Side-chain substitutions in a minibinder against a NusB/RsmB/TIM44 domain-containing protein

The binder covered a mostly helical surface on a NusB/RsmB/TIM44 domain-containing protein from Bacteroidota, where aromatic and aliphatic side chains lay among charged and polar ones. The structures and all effects on binding described here came from computation, not experiment.

Target sequence: MKTASVSEIKRELGERSPQELKETILRLARFKKENKELLTYALFESVDENAYVESVKQEMNSMFEEINTASYYYIKKSVRKILRHTKTRIRYSLDKQTEVELLLWFCIKLANFKPSIRNSLALENILLKQLQGIRKTMPKLHEDLRYDYEKILKNIKY

Starting binder, 64 residues: MEERIRELIRLLRQLIRRVRRLLSIAEVYLESGNYEQARDYLEDARRTIERAYRVFEELRRLVQ

A model of the two together, with the target as the first chain:
């Protein structure tokens, strides 16, 4: 099955009644968990972005606590899962401060994780890649936020 | 006057959120044994609390 472009879909949505749009959106919500999660953010959680950020941090804290530390293989696998989970939550929100805040929290948790990530090149590379990503997003923030986050970023050591 | 009061309340809320963030980060460093970094964040939190107190005192004067 070939797919229509986003521009074609936009044009067709403009031709639909509000009820037709509602029914289409409900069908998407029932089709996939991620669609339902995105709609949940857009309709309910977006009204209080600070609360959303805190809830995602709590999810991350729980996931880090549950890591099987028997080997770096298990730690690496779990850390990648946590990062995917976090990036999905970032993608639901279009807020650049949310992106920086959540990735910084991920990096702080990973850098302070025991056993040390210094013993795993894969985990060190994960941390470094996310730090680079944060630095790329920082210029898009307001100046006062950049100052606060830059101080936090500079203090991340492993 | 009323606009100024709203602005001060907004600033006070921002400062309180900043204190909460700094304390959360300090707790992570304390748990990992990184006491020097934890102390730095605790000191930043203390300075932020002092700023919040000054904003609160100005707000009190305006609404007395």
């Amino acid at each position: 099955m070939k797919t229509a472009s986003v521009s074609e879909i936009k044009r067709e949505l403009g031709e639909r009644s509000p009820q037709e749009l509602k029914e289409t959106i409900l069908r998407l919500a029932r089709f996939k968990k991620e669609n339902k999660e995105l709609l949940t953010y857009a309709l309910f959680e977006s009204v209080d972005e600070n609360a959303y950020v805190e809830s995602v941090k709590q999810e991350m804290n729980s996931m880090f606590e549950e890591i099987n530390t028997a080997s770096y293989y298990y730690i690496k696998k779990s850390v990648r899962k946590i990062l995917r989970h976090t990036k999905t939550r970032i993608r639901y929100s279009l807020d650049k401060q949310t992106e920086v805040e959540l990735l910084l929290w991920f990096c702080i948790k990973l850098a302070n994780f025991k056993p040390s990530i210094r013993n795993s090149l894969a985990l060190e590379n994960i941390l470094l890649k996310q730090l680079q990503g944060i630095r790329k997003t920082m210029p898009k923030l307001h100046e006062d936020l950049r100052y606060d986050y830059e101080k936090i970023l500079k203090n991340i050591k492993y | 006057m009323e606009e100024r009061i709203r602005e001060l309340i907004r600033l006070l809320r921002q400062l309180i959120r900043r204190v909460r963030r700094l304390l959360s980060i300090a707790e992570v460093y304390l748990e990992s044994g990184n006491y020097e970094q934890a102390r730095d964040y605790l000191e930043d939190a203390r300075r932020t609390i002092e700023r919040a107190y000054r904003v609160f005192e100005e707000l009190r004067r305006l609404v007395q």

In the starting model, the binder's first helix lay across target E101, W105, I108, N112, D148, Y149 and I152, while its second reached target K151 and N155. Each mutant was made from, and compared with, the best design so far, called the working design.

1. With R21Q, the binder was predicted to hold the target far more loosely. R21, in the first helix, had formed a salt bridge with target E101 and rested against target Y149. The mutant could not be placed reliably on the target. Glutamine is shorter and uncharged, and may have replaced neither arginine's charge nor its long nonpolar stem.

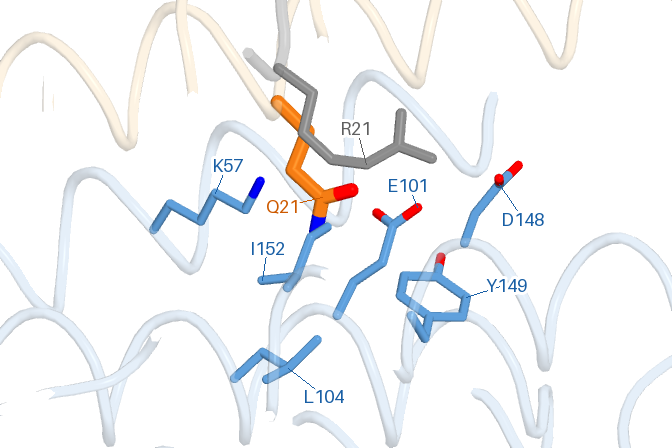
R21Q near target E101 and Y149, with the old side chain in gray, the new one in orange and target residues in blue. In every panel, a dashed line is a polar contact in that particular model; the text follows the consensus of the predictions, so the two can differ.

2. For R10Y, the prediction was essentially no change in binding. Neither arginine nor tyrosine at this first-helix position kept a contact with the target, which probably explains the indifference. Binder R21 gained some packing against target E101, but the substitution was not kept.

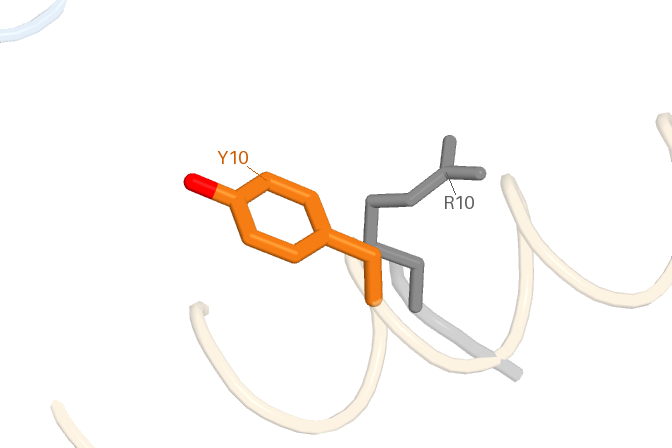
R10Y, with no target residue near enough to be drawn.

3. The binder bearing R18K performed about like the working design in the model. Lysine preserved the first helix's salt bridge to target D148 and also lay against that residue. Either positive side chain apparently served here, and the arginine stayed.

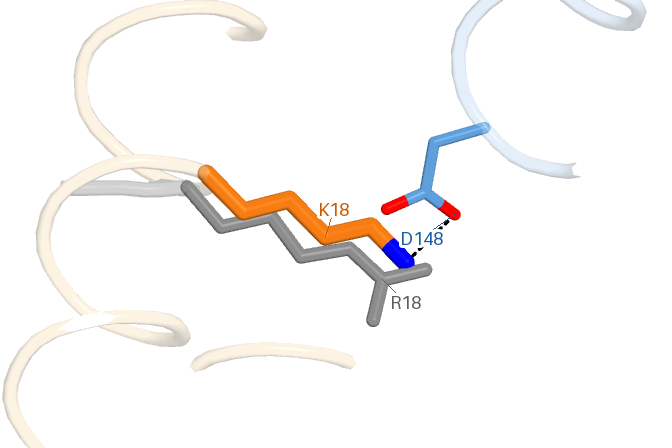
R18K beside target D148.

4. When V28D was made, predicted binding fell steeply. V28, late in the first helix, had nestled against target W105, I108 and N112, and the mutant had no dependable binding pose. Burying a carboxylate against tryptophan and isoleucine would cost it its hydration, a likely reason for the loss.

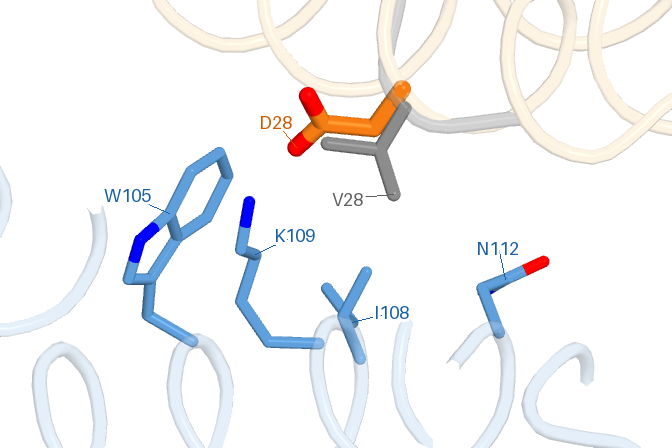
V28D superimposed on the earlier design's pose, near target W105, I108 and N112.

5. The R18V/R21A/I25F/Y29H mutant, set against the working design, was a weaker predicted binder. Along the first helix, V18 and A21 still touched target D148 and E101, respectively, but could not form the salt bridges. F25 extended isoleucine's contact with target I108 and I152 to target L104 and W105, whereas H29 lost tyrosine's hold on target N112 and N155. The binder shifted, and its S32 left target N112. The wider hydrophobic contact apparently did not repay these losses.

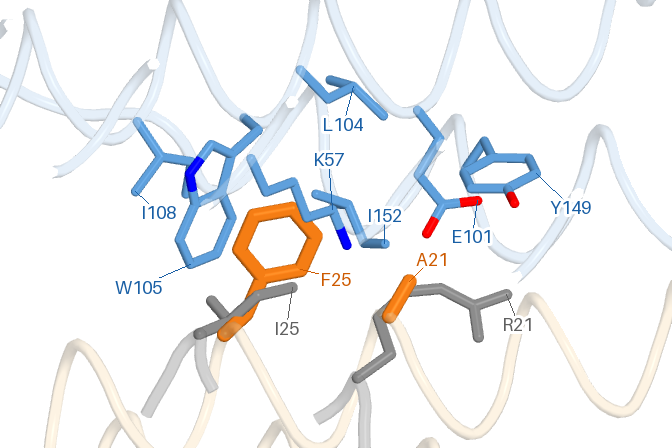
I25F and R21A among target E101, L104, W105, I108 and I152.

6. With R21V, I25L, Y29F and Y41I together, the modelled binding was far looser. No trustworthy pose emerged. Valine removed the salt bridge to target E101, leucine reshaped the contact with target I108 and I152, and phenylalanine lacked the hydroxyl that had probably bonded to the backbone of target N155. Y41, in the second helix, had only grazed the target. No single substitution could be blamed.

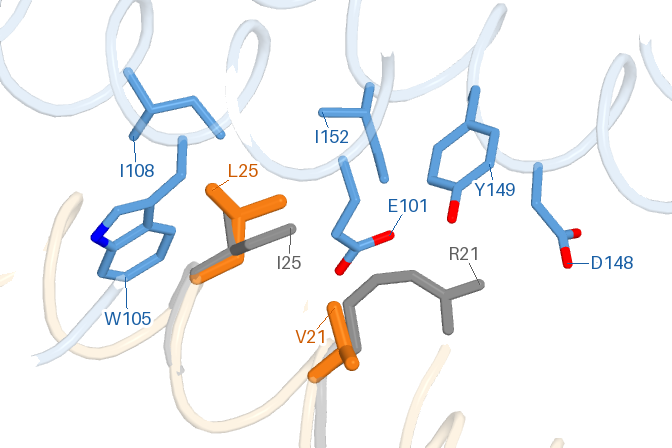
R21V and I25L superimposed on the earlier design's pose, near target E101, I108, Y149 and I152.

7. For R17F, I25V, Y29H and Y41H combined, the forecast was much worse binding. The model again failed to settle on a placement. R17 had lain against polar target N50, an unpromising partner for phenylalanine, and valine offered less bulk to target I108 and I152. Both tyrosines, near target N155, became smaller rings. Any of these changes might have contributed.

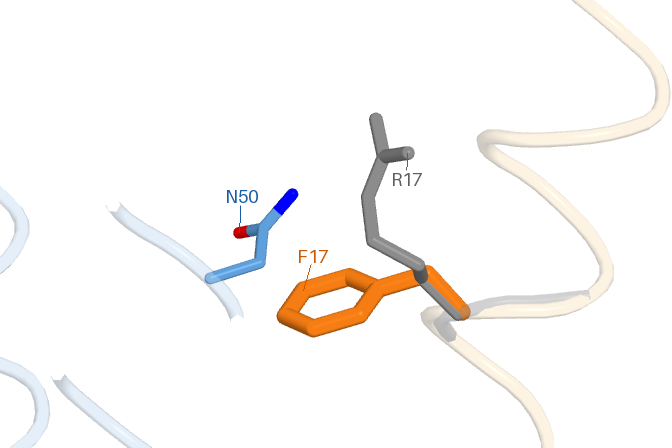
R17F superimposed on the earlier design's pose, beside target N50.

8. The binder bearing S32Q fell far short of the working design in predicted binding. S32, at the end of the first helix, had sat against target N112 and hydrogen-bonded to it, and the mutant's position was left uncertain. Glutamine can also form hydrogen bonds, but may have been too long for so close an approach.

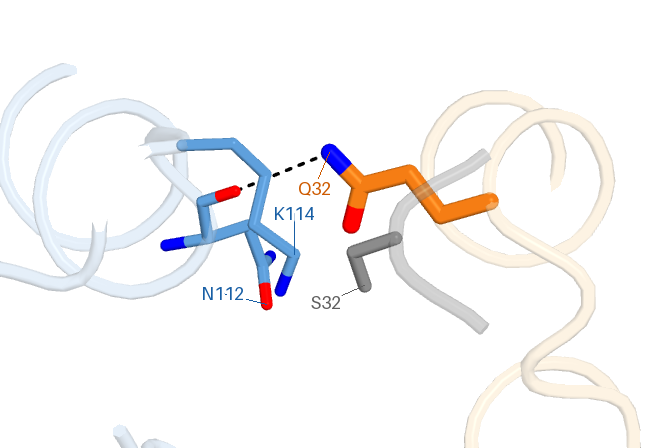
S32Q near target N112 and K114.

9. Making R17M, R18L, S24K and V28M sharply lowered predicted binding. The binder took a different pose, in which M17 spread from target N50 to neighbors including V53 and Q97, and L18 lay against target L145, D148 and Y149 without the former salt bridge. Further along the first helix, K24 and M28 lost the target altogether, although serine and valine had both touched target W105. The new packing apparently could not compensate.

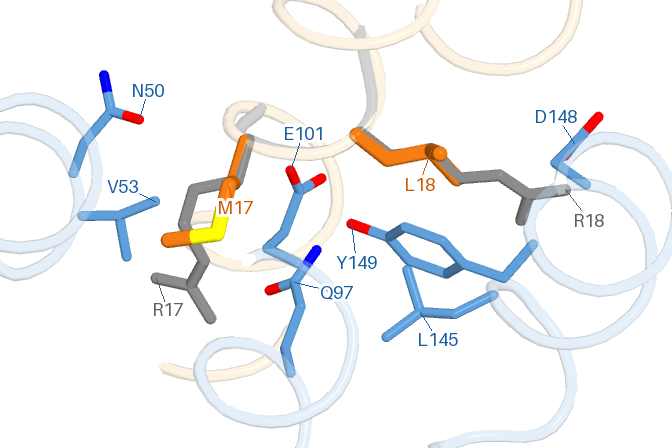
R17M and R18L, with the old binder superimposed on the new pose, near target N50, Q97, L145 and D148.

10. The Q37R mutant was a far weaker predicted binder than the working design. Q37, early in the second helix, had hydrogen-bonded to the backbone of target N155, and the mutant yielded no credible pose. Arginine's length, or its positive charge near target K157, may have been responsible.

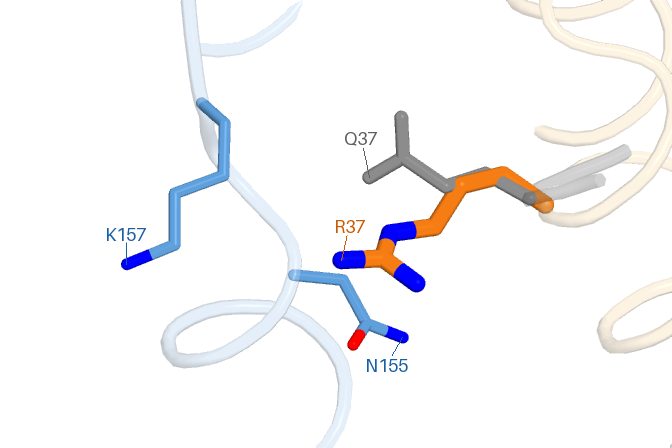
Q37R near target N155 and K157.

11. With S32Y, the binder was expected to hold the target more loosely. Tyrosine still touched target N112 but lost serine's hydrogen bond. Binder E31 gained a salt bridge to target K109 while approaching the like-charged target E65, and binder R17 and V28 lost contact with target N50 and N112, respectively. Together with S32Q, this suggested that a small side chain suited the position.

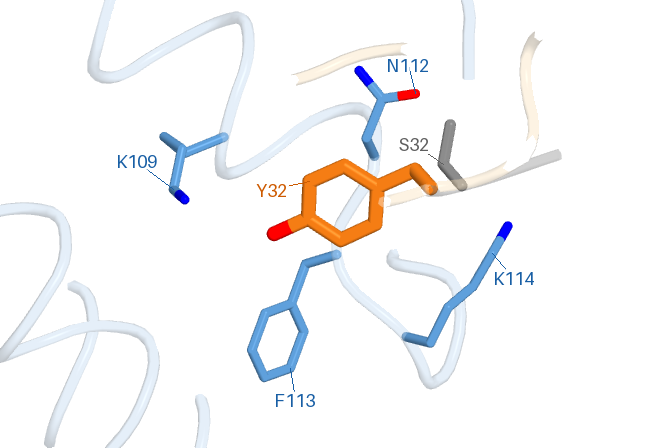
S32Y near target K109, N112 and F113.

12. For Q14E, R21M, Q37L and L42A together, the prediction was better binding. In the first helix, E14 hydrogen-bonded to target Q97 and touched target L145, where glutamine had made no lasting contact. M21 lay against target E101 and I152, and binder R17 took over the salt bridge to E101. In the second helix, L37 traded a hydrogen bond for packing against target N155, binder D40 paired with target K151, and position 42 remained out of contact. Binder N34 lost its bond to target N112. Neither the charge at 21 nor the hydrogen bond at 37 was therefore indispensable, though no substitution could be credited alone. All four entered the working design.

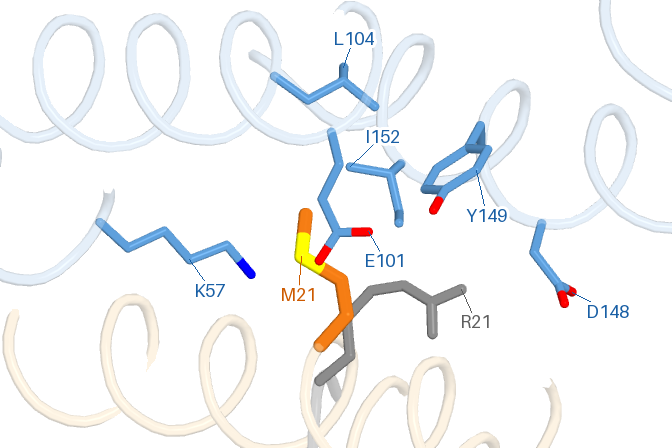
R21M near target E101, Y149 and I152.

13. The binder bearing R18K far outperformed the new working design in the model. Lysine kept arginine's salt bridge to target D148, added a hydrogen bond to the backbone of target D144, and lay against target L145, D148 and Y149. Binder L11 reached target H142, E14 now bonded to target Q97 through a backbone contact, and M21 left target I152. The same substitution had been neutral in mutant 3, so the slimmer side chain probably needed the altered surroundings to seat itself this way. K18 was carried forward.

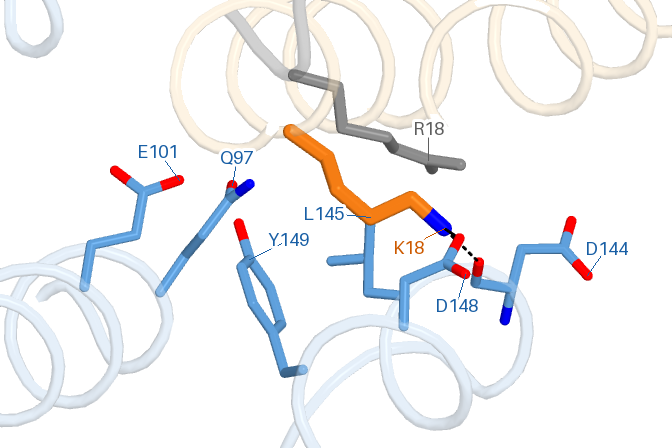
R18K among target D144, L145, D148 and Y149.

14. When R10Y was made in this background, predicted binding went down. Arginine had no lasting contact, and tyrosine only brushed target D95. The contacts did not explain why a substitution that was neutral in mutant 2 now carried a cost.

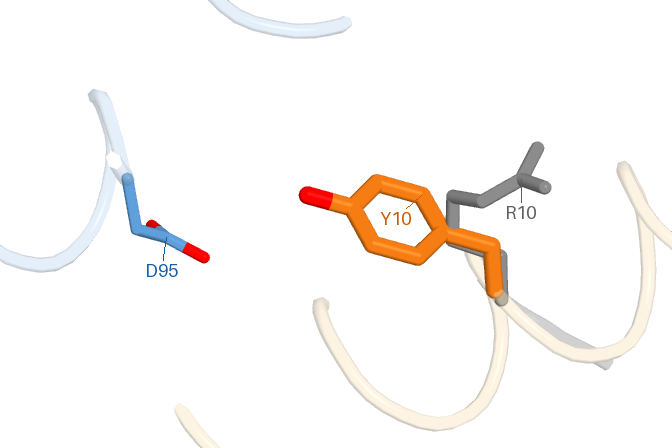
R10Y near target D95.

15. The R10Y/L11R/L22S/I49A mutant was a weaker predicted binder than the working design. Y10 again grazed target D95, R11 exchanged contact with target H142 for a salt bridge to target D144, and S22 gave up leucine's packing against target D148 and I152. Position 49, in the second helix, touched the target in neither form. Binder K18 lost its bonds to target D144 and D148, and binder R51 paired with D148. These losses plausibly mattered, but R10Y alone had also lowered the prediction.

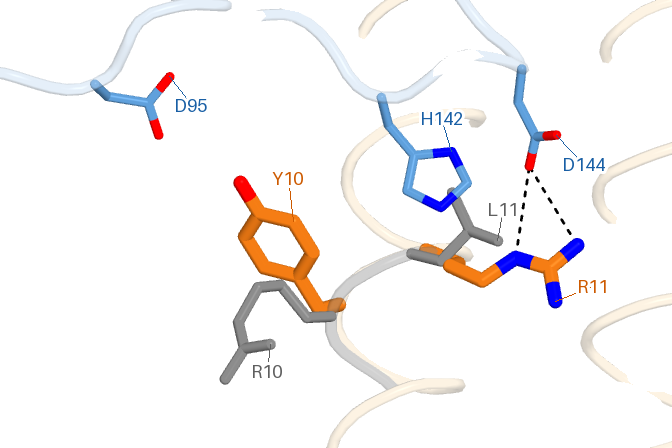
L11R and R10Y near target D95, H142 and D144.

16. With R20N, the modelled hold on the target was about the same. R20, in the first helix, had lain against target N50 and hydrogen-bonded to it, while asparagine bonded to both target N50 and E54. One polar side chain seemed as serviceable as the other, and R20 was retained.

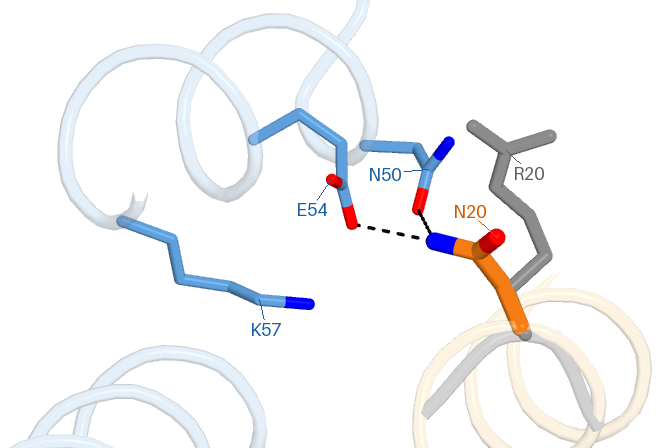
R20N near target N50, E54 and K57.

17. For I25W, V28Q, Y41W and D44H combined, the prediction was much worse binding. The complex could not be modelled with confidence. The tryptophans may have crowded target I152, which both I25 and Y41 had touched, and Y41's hydrogen bond to target N155 was put at risk. Glutamine replaced a nonpolar contact with target W105, and histidine removed the second helix's D44 salt bridge to target K151. Their separate effects were unknown.

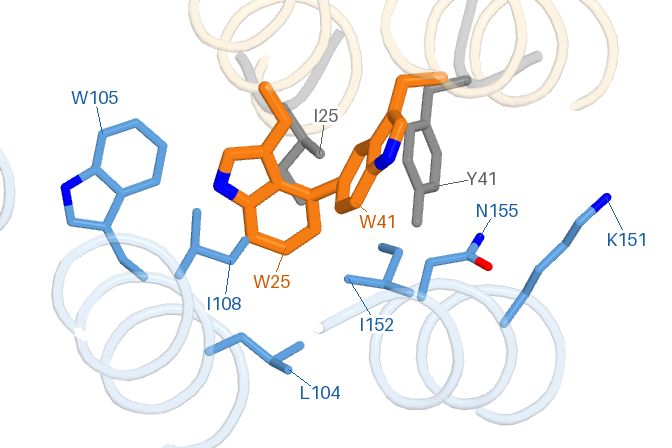
I25W and Y41W near target W105, I108, I152 and N155.

18. The binder bearing E14H, S24M, D40L and R51Y underperformed the working design in predicted binding. H14 kept contact with target L145 but lost target Q97. M24 still touched target W105 but could only lean against target K57, to which serine had hydrogen-bonded. L40 and Y51 gave up the second helix's salt bridges from these positions to target K151 and D144, and binder R17 lost target D95 and T98. Binder V28 regained target I108 and N112, apparently too little to offset the missing polar contacts.

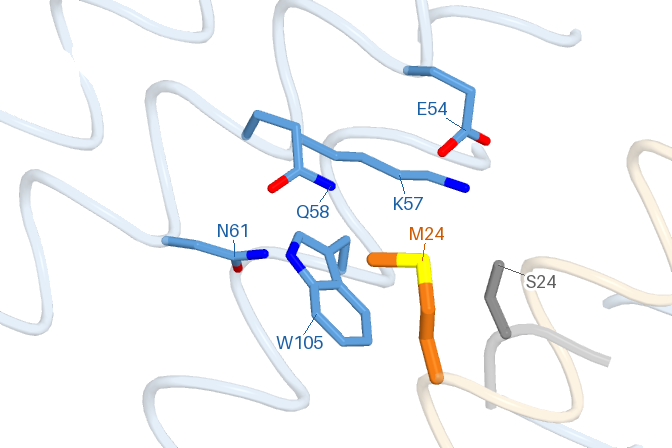
S24M near target K57 and W105.

19. Making L15F caused a large drop in predicted binding. L15, in the first helix, had only skimmed target D144 and L145. Phenylalanine pressed against D144, and the distant hydrogen bond between binder S24 and target K57 disappeared. The larger ring may have nudged the helix, although the contacts accounted poorly for so large a loss.

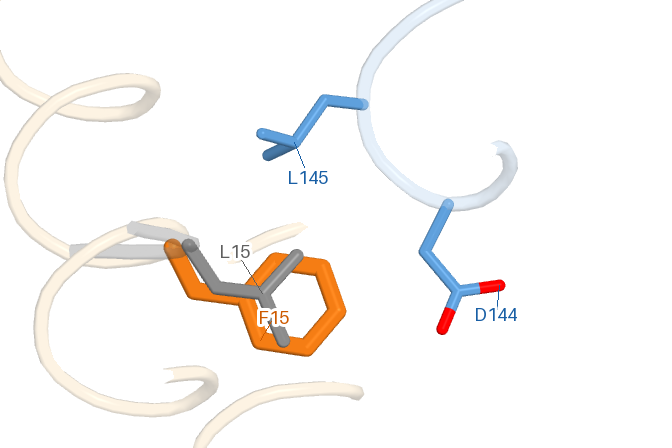
L15F beside target D144 and L145.

The best design overall was mutant 13, carrying Q14E, R18K, R21M, Q37L and L42A. It had a confidently modelled interface and was predicted to bind far better than the starting design.

Final sequence: MEERIRELIRLLRELIRKVRMLLSIAEVYLESGNYELARDYAEDARRTIERAYRVFEELRRLVQ

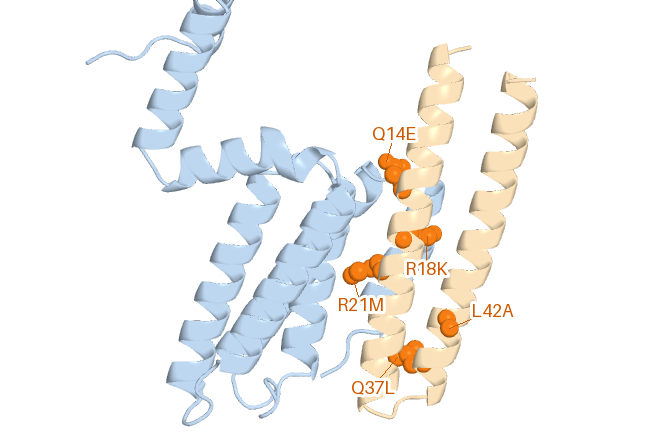
The whole final complex, with the target in pale blue, the binder in pale orange and the side chains that differ from the start as orange spheres.

For this target, the predictions favored a nonpolar center bordered by complementary charges. Binder M21, L22, I25 and V28 covered the surface around target W105, I108 and I152, with Y41 and L37 extending the contact to target N155. Medium-sized nonpolar side chains suited the center, although methionine at 21 and leucine at 37 were tested only as part of a group.

At the border, the clearest preference was for lysine at binder position 18, facing target D144 and D148, once mutant 12's substitutions were present. Binder R17 and R51 met the acidic target residues D95, E101 and D144, while binder D40 and D44 paired with target K151. Binder E14 and S24 supplied hydrogen bonds to target Q97 and K57, and position 20 accepted either arginine or asparagine.

The predictions disfavored aspartate at binder position 28, glutamine at 21, arginine at 37, larger side chains at 15 and 32, and tyrosine at 10 in the final background. They also favored retesting a neutral substitution after its surroundings changed, since both R18K and R10Y behaved differently the second time.